Nanobody Design Against a DUF3805 Protein

The target is a DUF3805 domain-containing protein from Gammaproteobacteria, possibly a single domain of it: MQMLETDWWTIELPPEWEAEQDDEVVVIEDEDGVSCIEISSLVREDGVVSDADLAGFSLDLREEGHTSRPVSVGAWRGELFVHDDAEHHWREWFLRQGGHFVYIAYHCLLEHKHMDDAAVDEILATLEPRNAA

The starting binder is a 122-residue nanobody: QVQLQESGGGLVQAGGSLRLSCAVSGSGFNDVIMDWYRQAPGKQRELVASLSPLGEADYADSVKGRFTITRDNAKNTVYLQMNSLKPEDTAVYYCHAIVFEKYPRIKFKEYWGQGTQVTVSS

In silico complex, binder last:
């Protein structure tokens, strides 16, 4: 496991998973190109991310007819949407912890659906918030 | 892509009222957290009021009951109504937005206005 550290969170990656860090999004892919995880985050230093904030950010998914289930991922709480489109299988998390919010999108081609679920779940279980110094 | 422009600041006597406006231009107004922050000289910037994408408002304790945040979707404008103003409310007030952008890649992005001065004299 190799630790990836950003200003607002850390995650542990197995050696076959690589990350590309953009100022706004972190993209994590396995070596075989089967699976892609994208993480975007937000920190409200003086506030708390609320359930109303989460519901607002996920409104488009609900209006498209997708449903969610409540989840806990390590220290994070929120909702998970699971759905397919014409080409890809998607798992989208809207998670909060205190003033931290993360959006996580996992996708793979439909033919690879569920192949990496356990690995993705193990990776995301290591996601931890960091506070600004 | 989003731009924020504050207006409505100025000098007012204690006990008076002001209404700040924040004009929002660009795409994506529906999926936006809108905030007002303020910063007094020599102080850290503080959150004053917040309006969730679904329209729920929250306020700092120091302004509860005196300040009201609202939005007008037809005008793409957010307001801060400030009543019963005190000298302690003197600060630069900033409009702030958190946008959940969908294109080209799904991400959060923050935008700040340039600020408007509010001065409350006794």

The site combines a helical stretch of the target, from Ala52 to Asp60, with strands bearing the hydrophobic Val25, Leu42, Phe94, Phe101 and Tyr103. Nearby loops supply charged residues such as Glu24 and Arg44. The nanobody, numbered sequentially, reaches this surface with all three of its binding loops, CDR1 to CDR3.

All structures here are modelled, and the effect of each replacement is inferred from computation, not measured. Each variant is compared with the parent, the best design up to that point.

What does V32A, which shortens a CDR1 side chain, do to the starting design?

Prediction: It is computed to be favorable, and the variant becomes the parent. Neither valine nor alanine holds a steady contact with the target. Elsewhere, binder Ser52 gains packing on target Ala52, binder Lys102 packs on target Asp60, and binder Arg105 forms a salt bridge with target Glu38. The effect is presumably indirect, perhaps a change in how the loops settle.

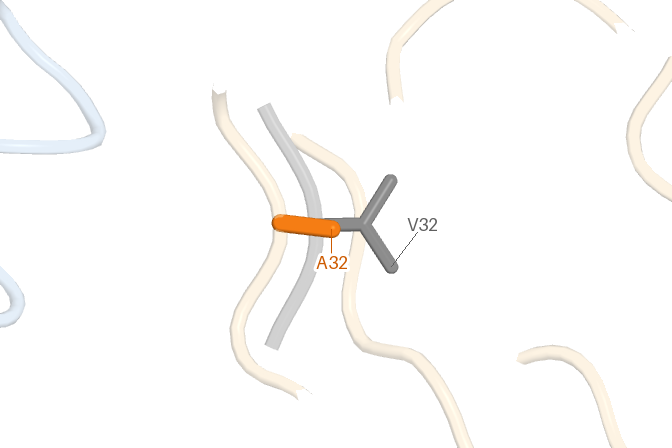
V32A, with the old side chain gray and the new one orange; target residues, blue in these close-ups, are too distant to be drawn here. Only one of the repeated predictions is pictured each time, with dashes for its possible hydrogen bonds; the discussion ignores those that don't recur across predictions.

How does P53Q fare in CDR2?

Prediction: Computed affinity is essentially unchanged, so the parent stays. Proline packs on Gly56 of the target helix, and the longer glutamine also reaches Phe57, while binder Leu47 loses contact with target Asp46. The rigid proline ring seems dispensable, but extra reach brings no net benefit.

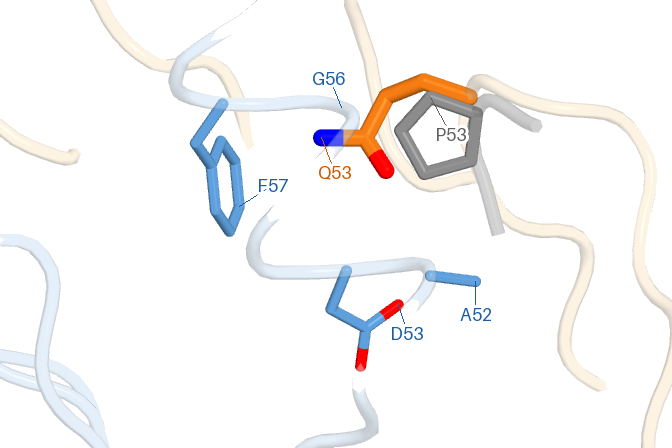
P53Q beside target Ala52, Asp53, Gly56 and Phe57.

What happens when I106A trims a side chain in CDR3?

Prediction: The replacement is expected to help, and it is carried forward. Alanine packs on target Tyr103 just as isoleucine does, although binder Lys102 loses its packing on target Asp60. The contacts do not explain the gain. Possibly a methyl group is enough against this aromatic ring and is easier to accommodate.

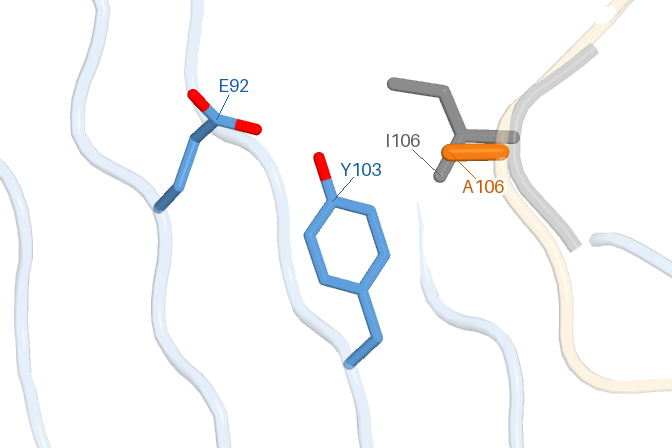
I106A with target Glu92 and Tyr103.

What is the effect of adding a methyl group in CDR2 with S52T?

Prediction: There is no appreciable change, and serine stays. Both small hydroxyl-bearing residues pack on target Ala52 and Asp53, so the added methyl finds no new partner on the helix.

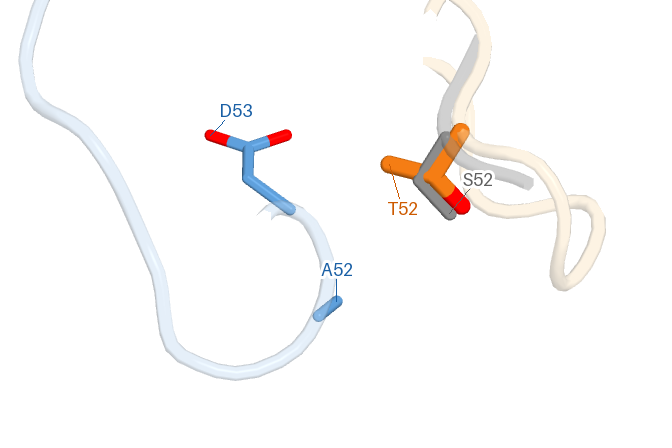
S52T next to target Ala52 and Asp53.

Does I98L, an exchange of isomers in CDR3, make a difference?

Prediction: Predicted affinity is lower, and the parent keeps isoleucine. Ile98 of the binder packs on target Leu42 and Phe57. Leucine retains Leu42 but exchanges Phe57 for Arg44. Moving the branch one carbon outward apparently trades a well-matched hydrophobic neighbor for a charged one, even though the side chain is the same size.

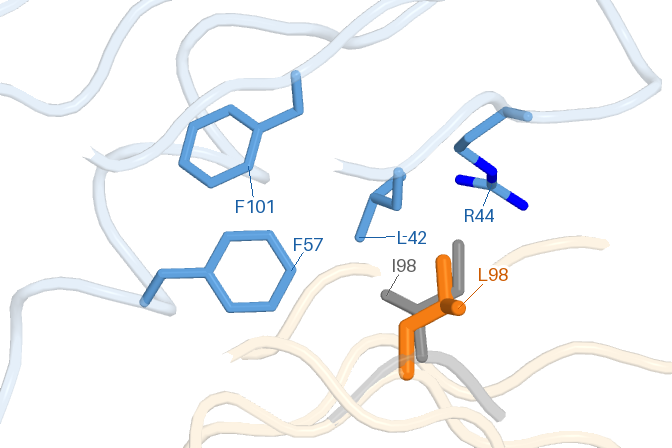
I98L among target Leu42, Arg44, Phe57 and Phe101.

How does the interface respond to a larger ring in CDR3, F100W?

Prediction: The result is a predicted loss, so phenylalanine remains. Either ring packs against the target's aromatic cluster of Phe57, Phe94 and Tyr103, but with tryptophan present, binder Phe108 loses contact with target Val102. The larger indole may disturb neighboring packing without reaching anything new.

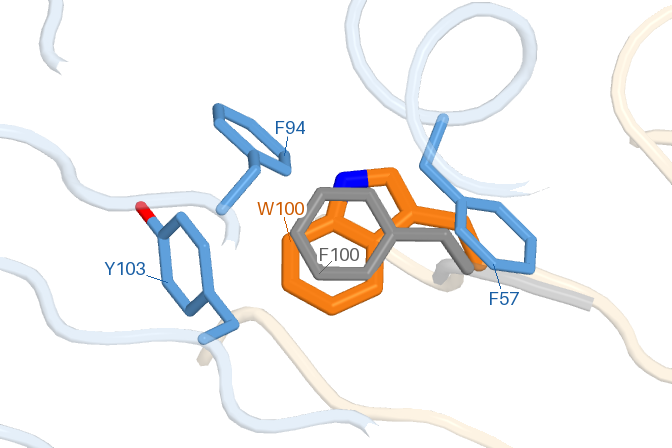
F100W against target Phe57, Phe94 and Tyr103.

What follows when D35S removes a negative charge from CDR1?

Prediction: The variant is computed to be level with the parent and is not adopted. Binder Asp35 forms a salt bridge with target Arg44, which serine hardly reaches. Meanwhile, binder Ile98 gains packing on target Phe101. Either the salt bridge contributes little, as is common for ion pairs exposed to water, or the new packing offsets its loss.

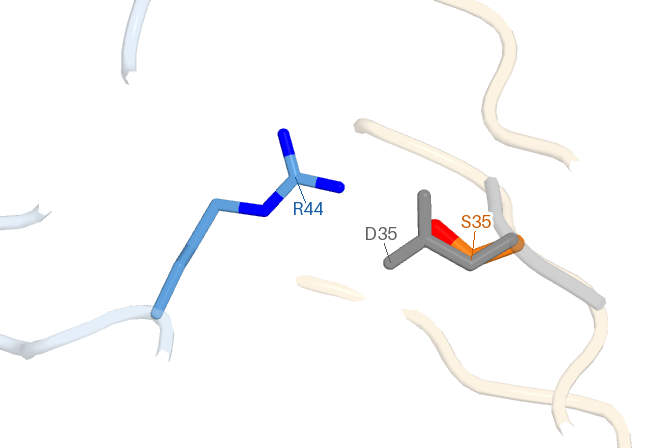
D35S near target Arg44.

What comes of exchanging an aromatic CDR3 residue for an aliphatic one with F108L?

Prediction: The replacement is computed to be neutral, leaving the parent in place. Binder Phe108 makes a backbone hydrogen bond to target Ser40 and packs on Ser40, Ser41, Leu42, Phe57, Phe101, Val102 and Tyr103. Leucine preserves all this except the packing on Ser40, and binder Ile98 again picks up target Phe101. This hydrophobic pocket does not appear to require a ring.

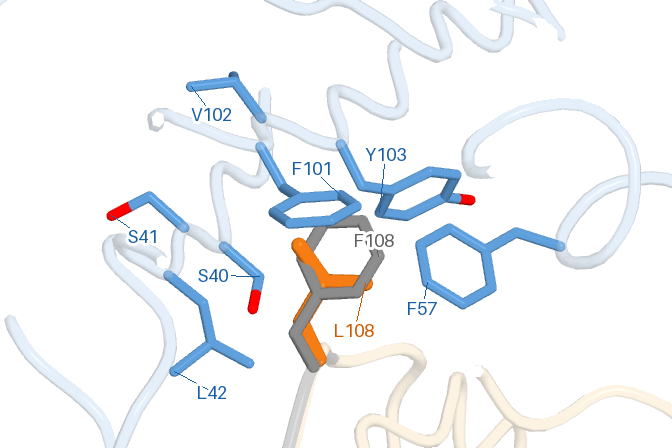
F108L amid target Ser40, Ser41, Leu42, Phe57, Phe101, Val102 and Tyr103.

How do D35Y in CDR1 and F100I in CDR3 perform together?

Prediction: The pair is expected to hurt, and neither is kept. Binder Tyr35 replaces the salt bridge to target Arg44 with packing and a hydrogen bond. That arginine also gains a hydrogen bond from binder Tyr37 and loses one from binder Ser50. Binder Ile100 still touches target Phe57, Phe94 and Tyr103, but lacks a flat aromatic face. Either the rearrangement around the arginine or the missing ring could be responsible.

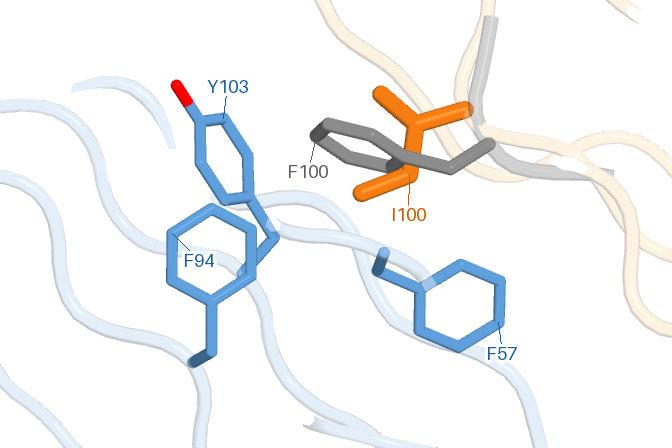
The F100I replacement with target Phe57, Phe94 and Tyr103.

What does a polar ring do in CDR1, as in I33H?

Prediction: Expected affinity stays about the same, and so does the parent. Binder Ile33 packs on target Asp53, Phe57 and Phe101. Histidine gives up Phe101, but adds packing on Arg44 and a hydrogen bond to Asp53. Binder Lys102 also gains packing on target Asp60 and a salt bridge with Glu64. At this border between polar and hydrophobic surface, the exchanges seem to balance.

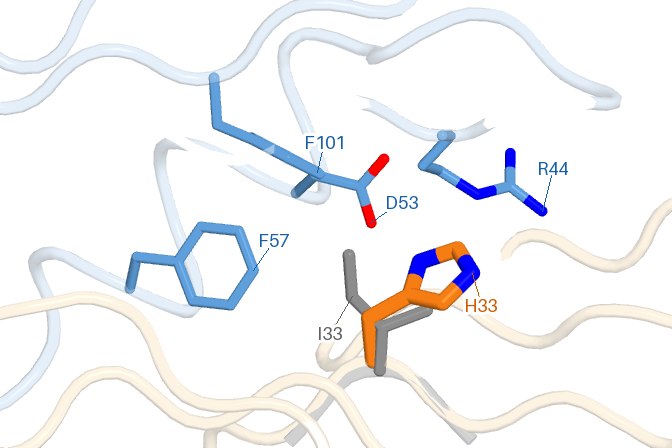
I33H between target Arg44, Asp53, Phe57 and Phe101.

Where does F108I, in CDR3, leave the design?

Prediction: Predicted affinity is higher, making this variant the new parent. Isoleucine keeps the backbone hydrogen bond to target Ser40 and the packing on Leu42, Phe57, Phe101, Val102 and Tyr103, while shedding packing on the two serines. Binder Ile98 gains target Phe101, and binder Lys102 packs on target Asp60. Leucine at 108 allows the same Ile98 contact without a predicted gain, so shape may be the difference: isoleucine branches close to the backbone, which suits an extended chain lying along a strand.

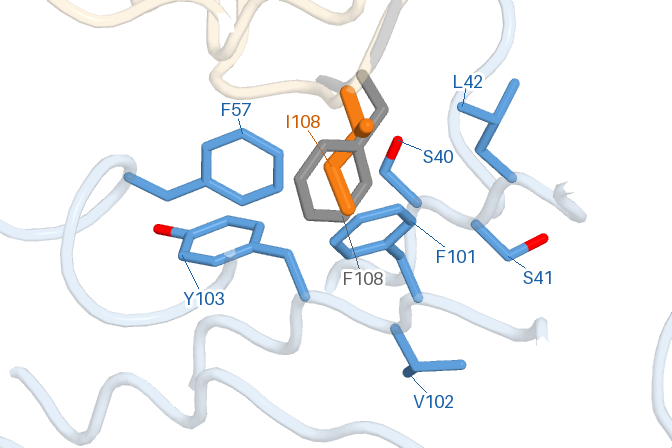
F108I amid target Ser40, Ser41, Leu42, Phe57, Phe101, Val102 and Tyr103.

What is the combined effect of D35P in CDR1 and R105N in CDR3?

Prediction: It is computed to be strongly unfavorable, and the parent stands. Binder Arg105 lies across target Asp22, Val25 and Val27 and forms salt bridges with Asp22 and Glu38, whereas the short, neutral asparagine only grazes Glu38. Proline at 35 loses the salt bridge to target Arg44. Binder Ile33 and Ile98 both leave target Phe101, and binder Lys102 loses its salt bridge to Asp60, despite some new contacts through binder Leu47 and Leu54.

Since serine is tolerated at 35, losing Arg105 is a plausible cause. Proline could also distort the backbone, however, and the two effects cannot be separated.

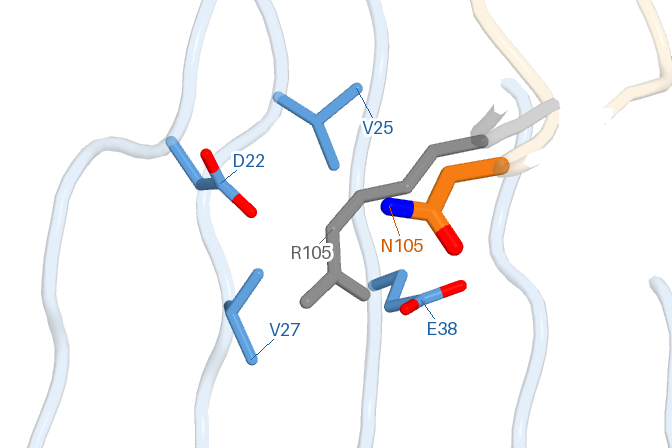
The R105N replacement with target Asp22, Val25, Val27 and Glu38.

What happens when I33W puts tryptophan into CDR1?

Prediction: A large loss is predicted, so isoleucine stays. Tryptophan packs on target Arg44 and Asp53 but loses both Phe57 and Phe101. Binder Ser52 and Glu56 also come away from target Ala52, and binder Ile98 from target Phe101. Given that the smaller histidine is tolerated, the likely problem is bulk that holds the nanobody off the helix.

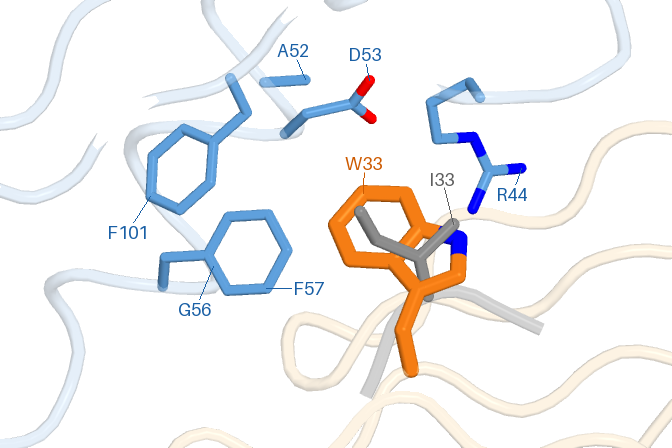
I33W with target Arg44, Ala52, Asp53, Gly56, Phe57 and Phe101.

How does S52T behave now that the parent carries Ile108?

Prediction: Computed affinity again holds steady, and the replacement is set aside. Threonine packs on target Ala52 as serine does, while binder Glu56 loses its contact with that same alanine.

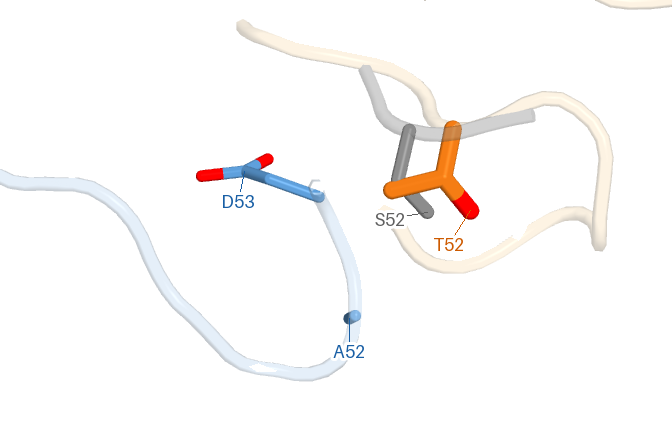
S52T in the Ile108 parent, with target Ala52 and Asp53.

What does introducing a proline into CDR2 with L54P do?

Prediction: It is expected neither to help nor to hurt, and leucine remains. Binder Leu54 only brushes target Ala52, Ala55 and Leu59, while proline packs on both alanines. Other contacts appear too, including a backbone hydrogen bond from binder Leu47 to target Asp46. Closer contact at this edge of the site does not seem to be enough.

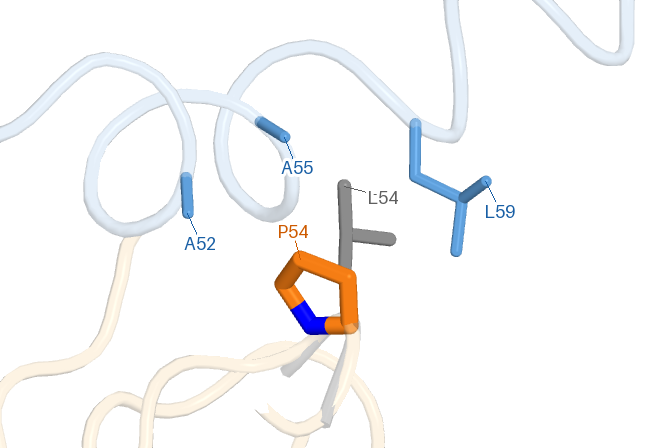
L54P along target Ala52, Ala55 and Leu59.

How does the design fare with D31V in CDR1 and F100H in CDR3?

Prediction: Predicted affinity is much lower, and both are discarded. Valine removes the negative charge of binder Asp31 from beside target Asp60, but makes no steady contact itself. Binder His100 hydrogen-bonds to target Asp60 and Tyr103 and still packs on Phe94, yet loses Phe57. Binder Asn30 and Ala32 gain contacts on the helix, while binder Ile33, Ser50 and Ser52 each lose one. A polar ring may suit the aromatic cluster poorly, though D31V could share the responsibility.

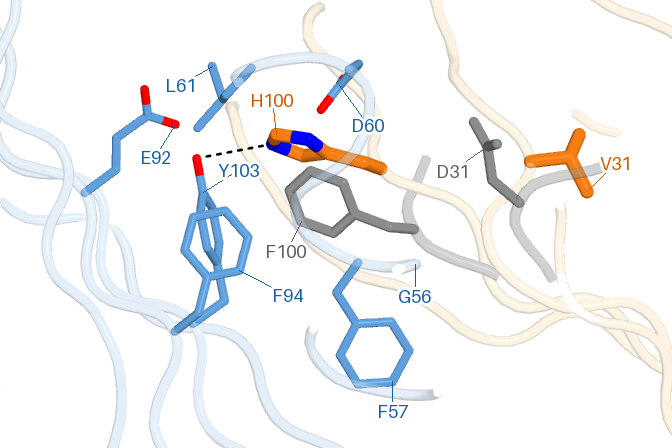
F100H and D31V with target Gly56, Phe57, Asp60, Leu61, Glu92, Phe94 and Tyr103.

What results from exchanging a CDR3 charge for a ring with K109Y?

Prediction: This is computed to be unfavorable, so lysine is retained. Binder Lys109 forms a salt bridge with target Glu24, whereas tyrosine finds no lasting partner. Binder Ile33 and Ile98 also lose target Phe101. New contacts, including a salt bridge from binder Lys102 to target Glu92, apparently fail to compensate. The lysine may help anchor CDR3 to the target's acidic loop.

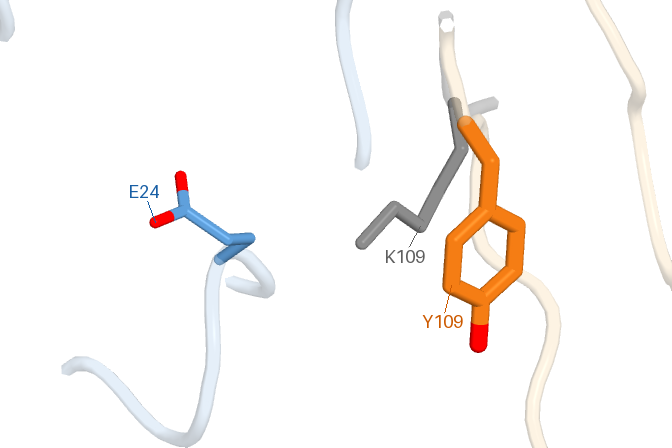
K109Y near target Glu24.

What do S52T and P53A do when made together in CDR2?

Prediction: The combination is expected to help and becomes the parent. Binder Thr52 keeps the packing on target Ala52. Binder Ala53 only skims target Gly56 and Leu59, where proline packs on Gly56, and binder Ile108 loses target Val102. These contacts do not account for the gain. Because S52T alone is neutral in this parent, P53A appears necessary, either by itself or with threonine. Glutamine at 53 brings no predicted gain in an earlier parent, so small size may matter more than simply removing proline.

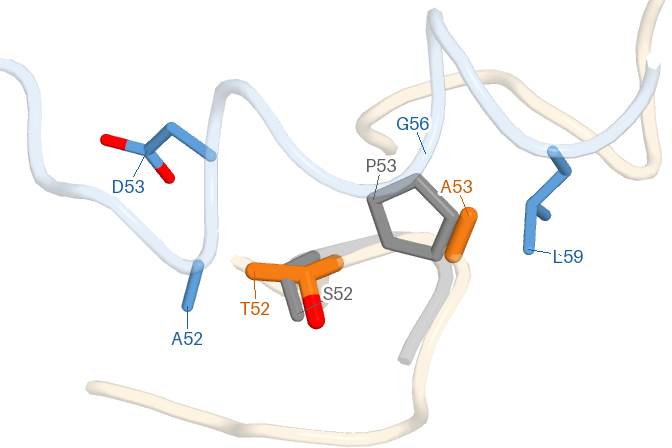
S52T and P53A with target Ala52, Asp53, Gly56 and Leu59.

The best design overall carries V32A, S52T, P53A, I106A and F108I. Its predicted affinity is much higher than that of the starting nanobody, and its interface is modelled with confidence.

Its sequence is: QVQLQESGGGLVQAGGSLRLSCAVSGSGFNDAIMDWYRQAPGKQRELVASLTALGEADYADSVKGRFTITRDNAKNTVYLQMNSLKPEDTAVYYCHAIVFEKYPRAKIKEYWGQGTQVTVSS

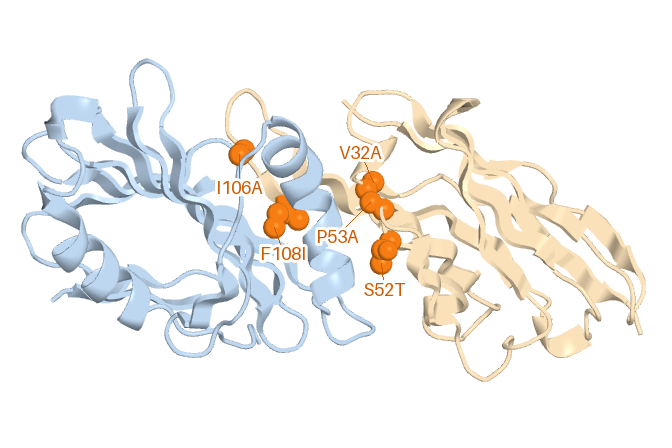
The final complex, with the target pale blue, the binder pale orange and the side chains that differ from the start as orange spheres.

What, then, does this target want from a binder? The predictions favor a closely fitted hydrophobic core. Binder Ile33, Ile98 and Ile108 converge on target Phe101 and between them cover Leu42 and Phe57, while binder Phe100 meets target Phe57, Phe94 and Tyr103. Isoleucine is preferred to leucine at 98 and 108, and the backbone at 108 hydrogen-bonds to target Ser40 with every side chain tried.

Around that core, the predictions favor positive charges facing acidic residues. Binder Lys109 pairs with target Glu24, the best-supported case, while binder Arg105 pairs with Asp22 and Glu38, Lys107 with Asp23, and Lys102 with Asp60. Small side chains are favored at binder positions 32 and 106, and at 53 alongside Thr52. Binder position 35 tolerates serine, and 54 tolerates proline.

The modelled results argue against tryptophan at binder positions 33 or 100, leucine at 98 and tyrosine at 109. Replacing Phe100 with isoleucine or histidine, or Arg105 with asparagine, also looks risky, although those changes appear only in pairs. Throughout, the predictions favor fit over added bulk or extra contacts.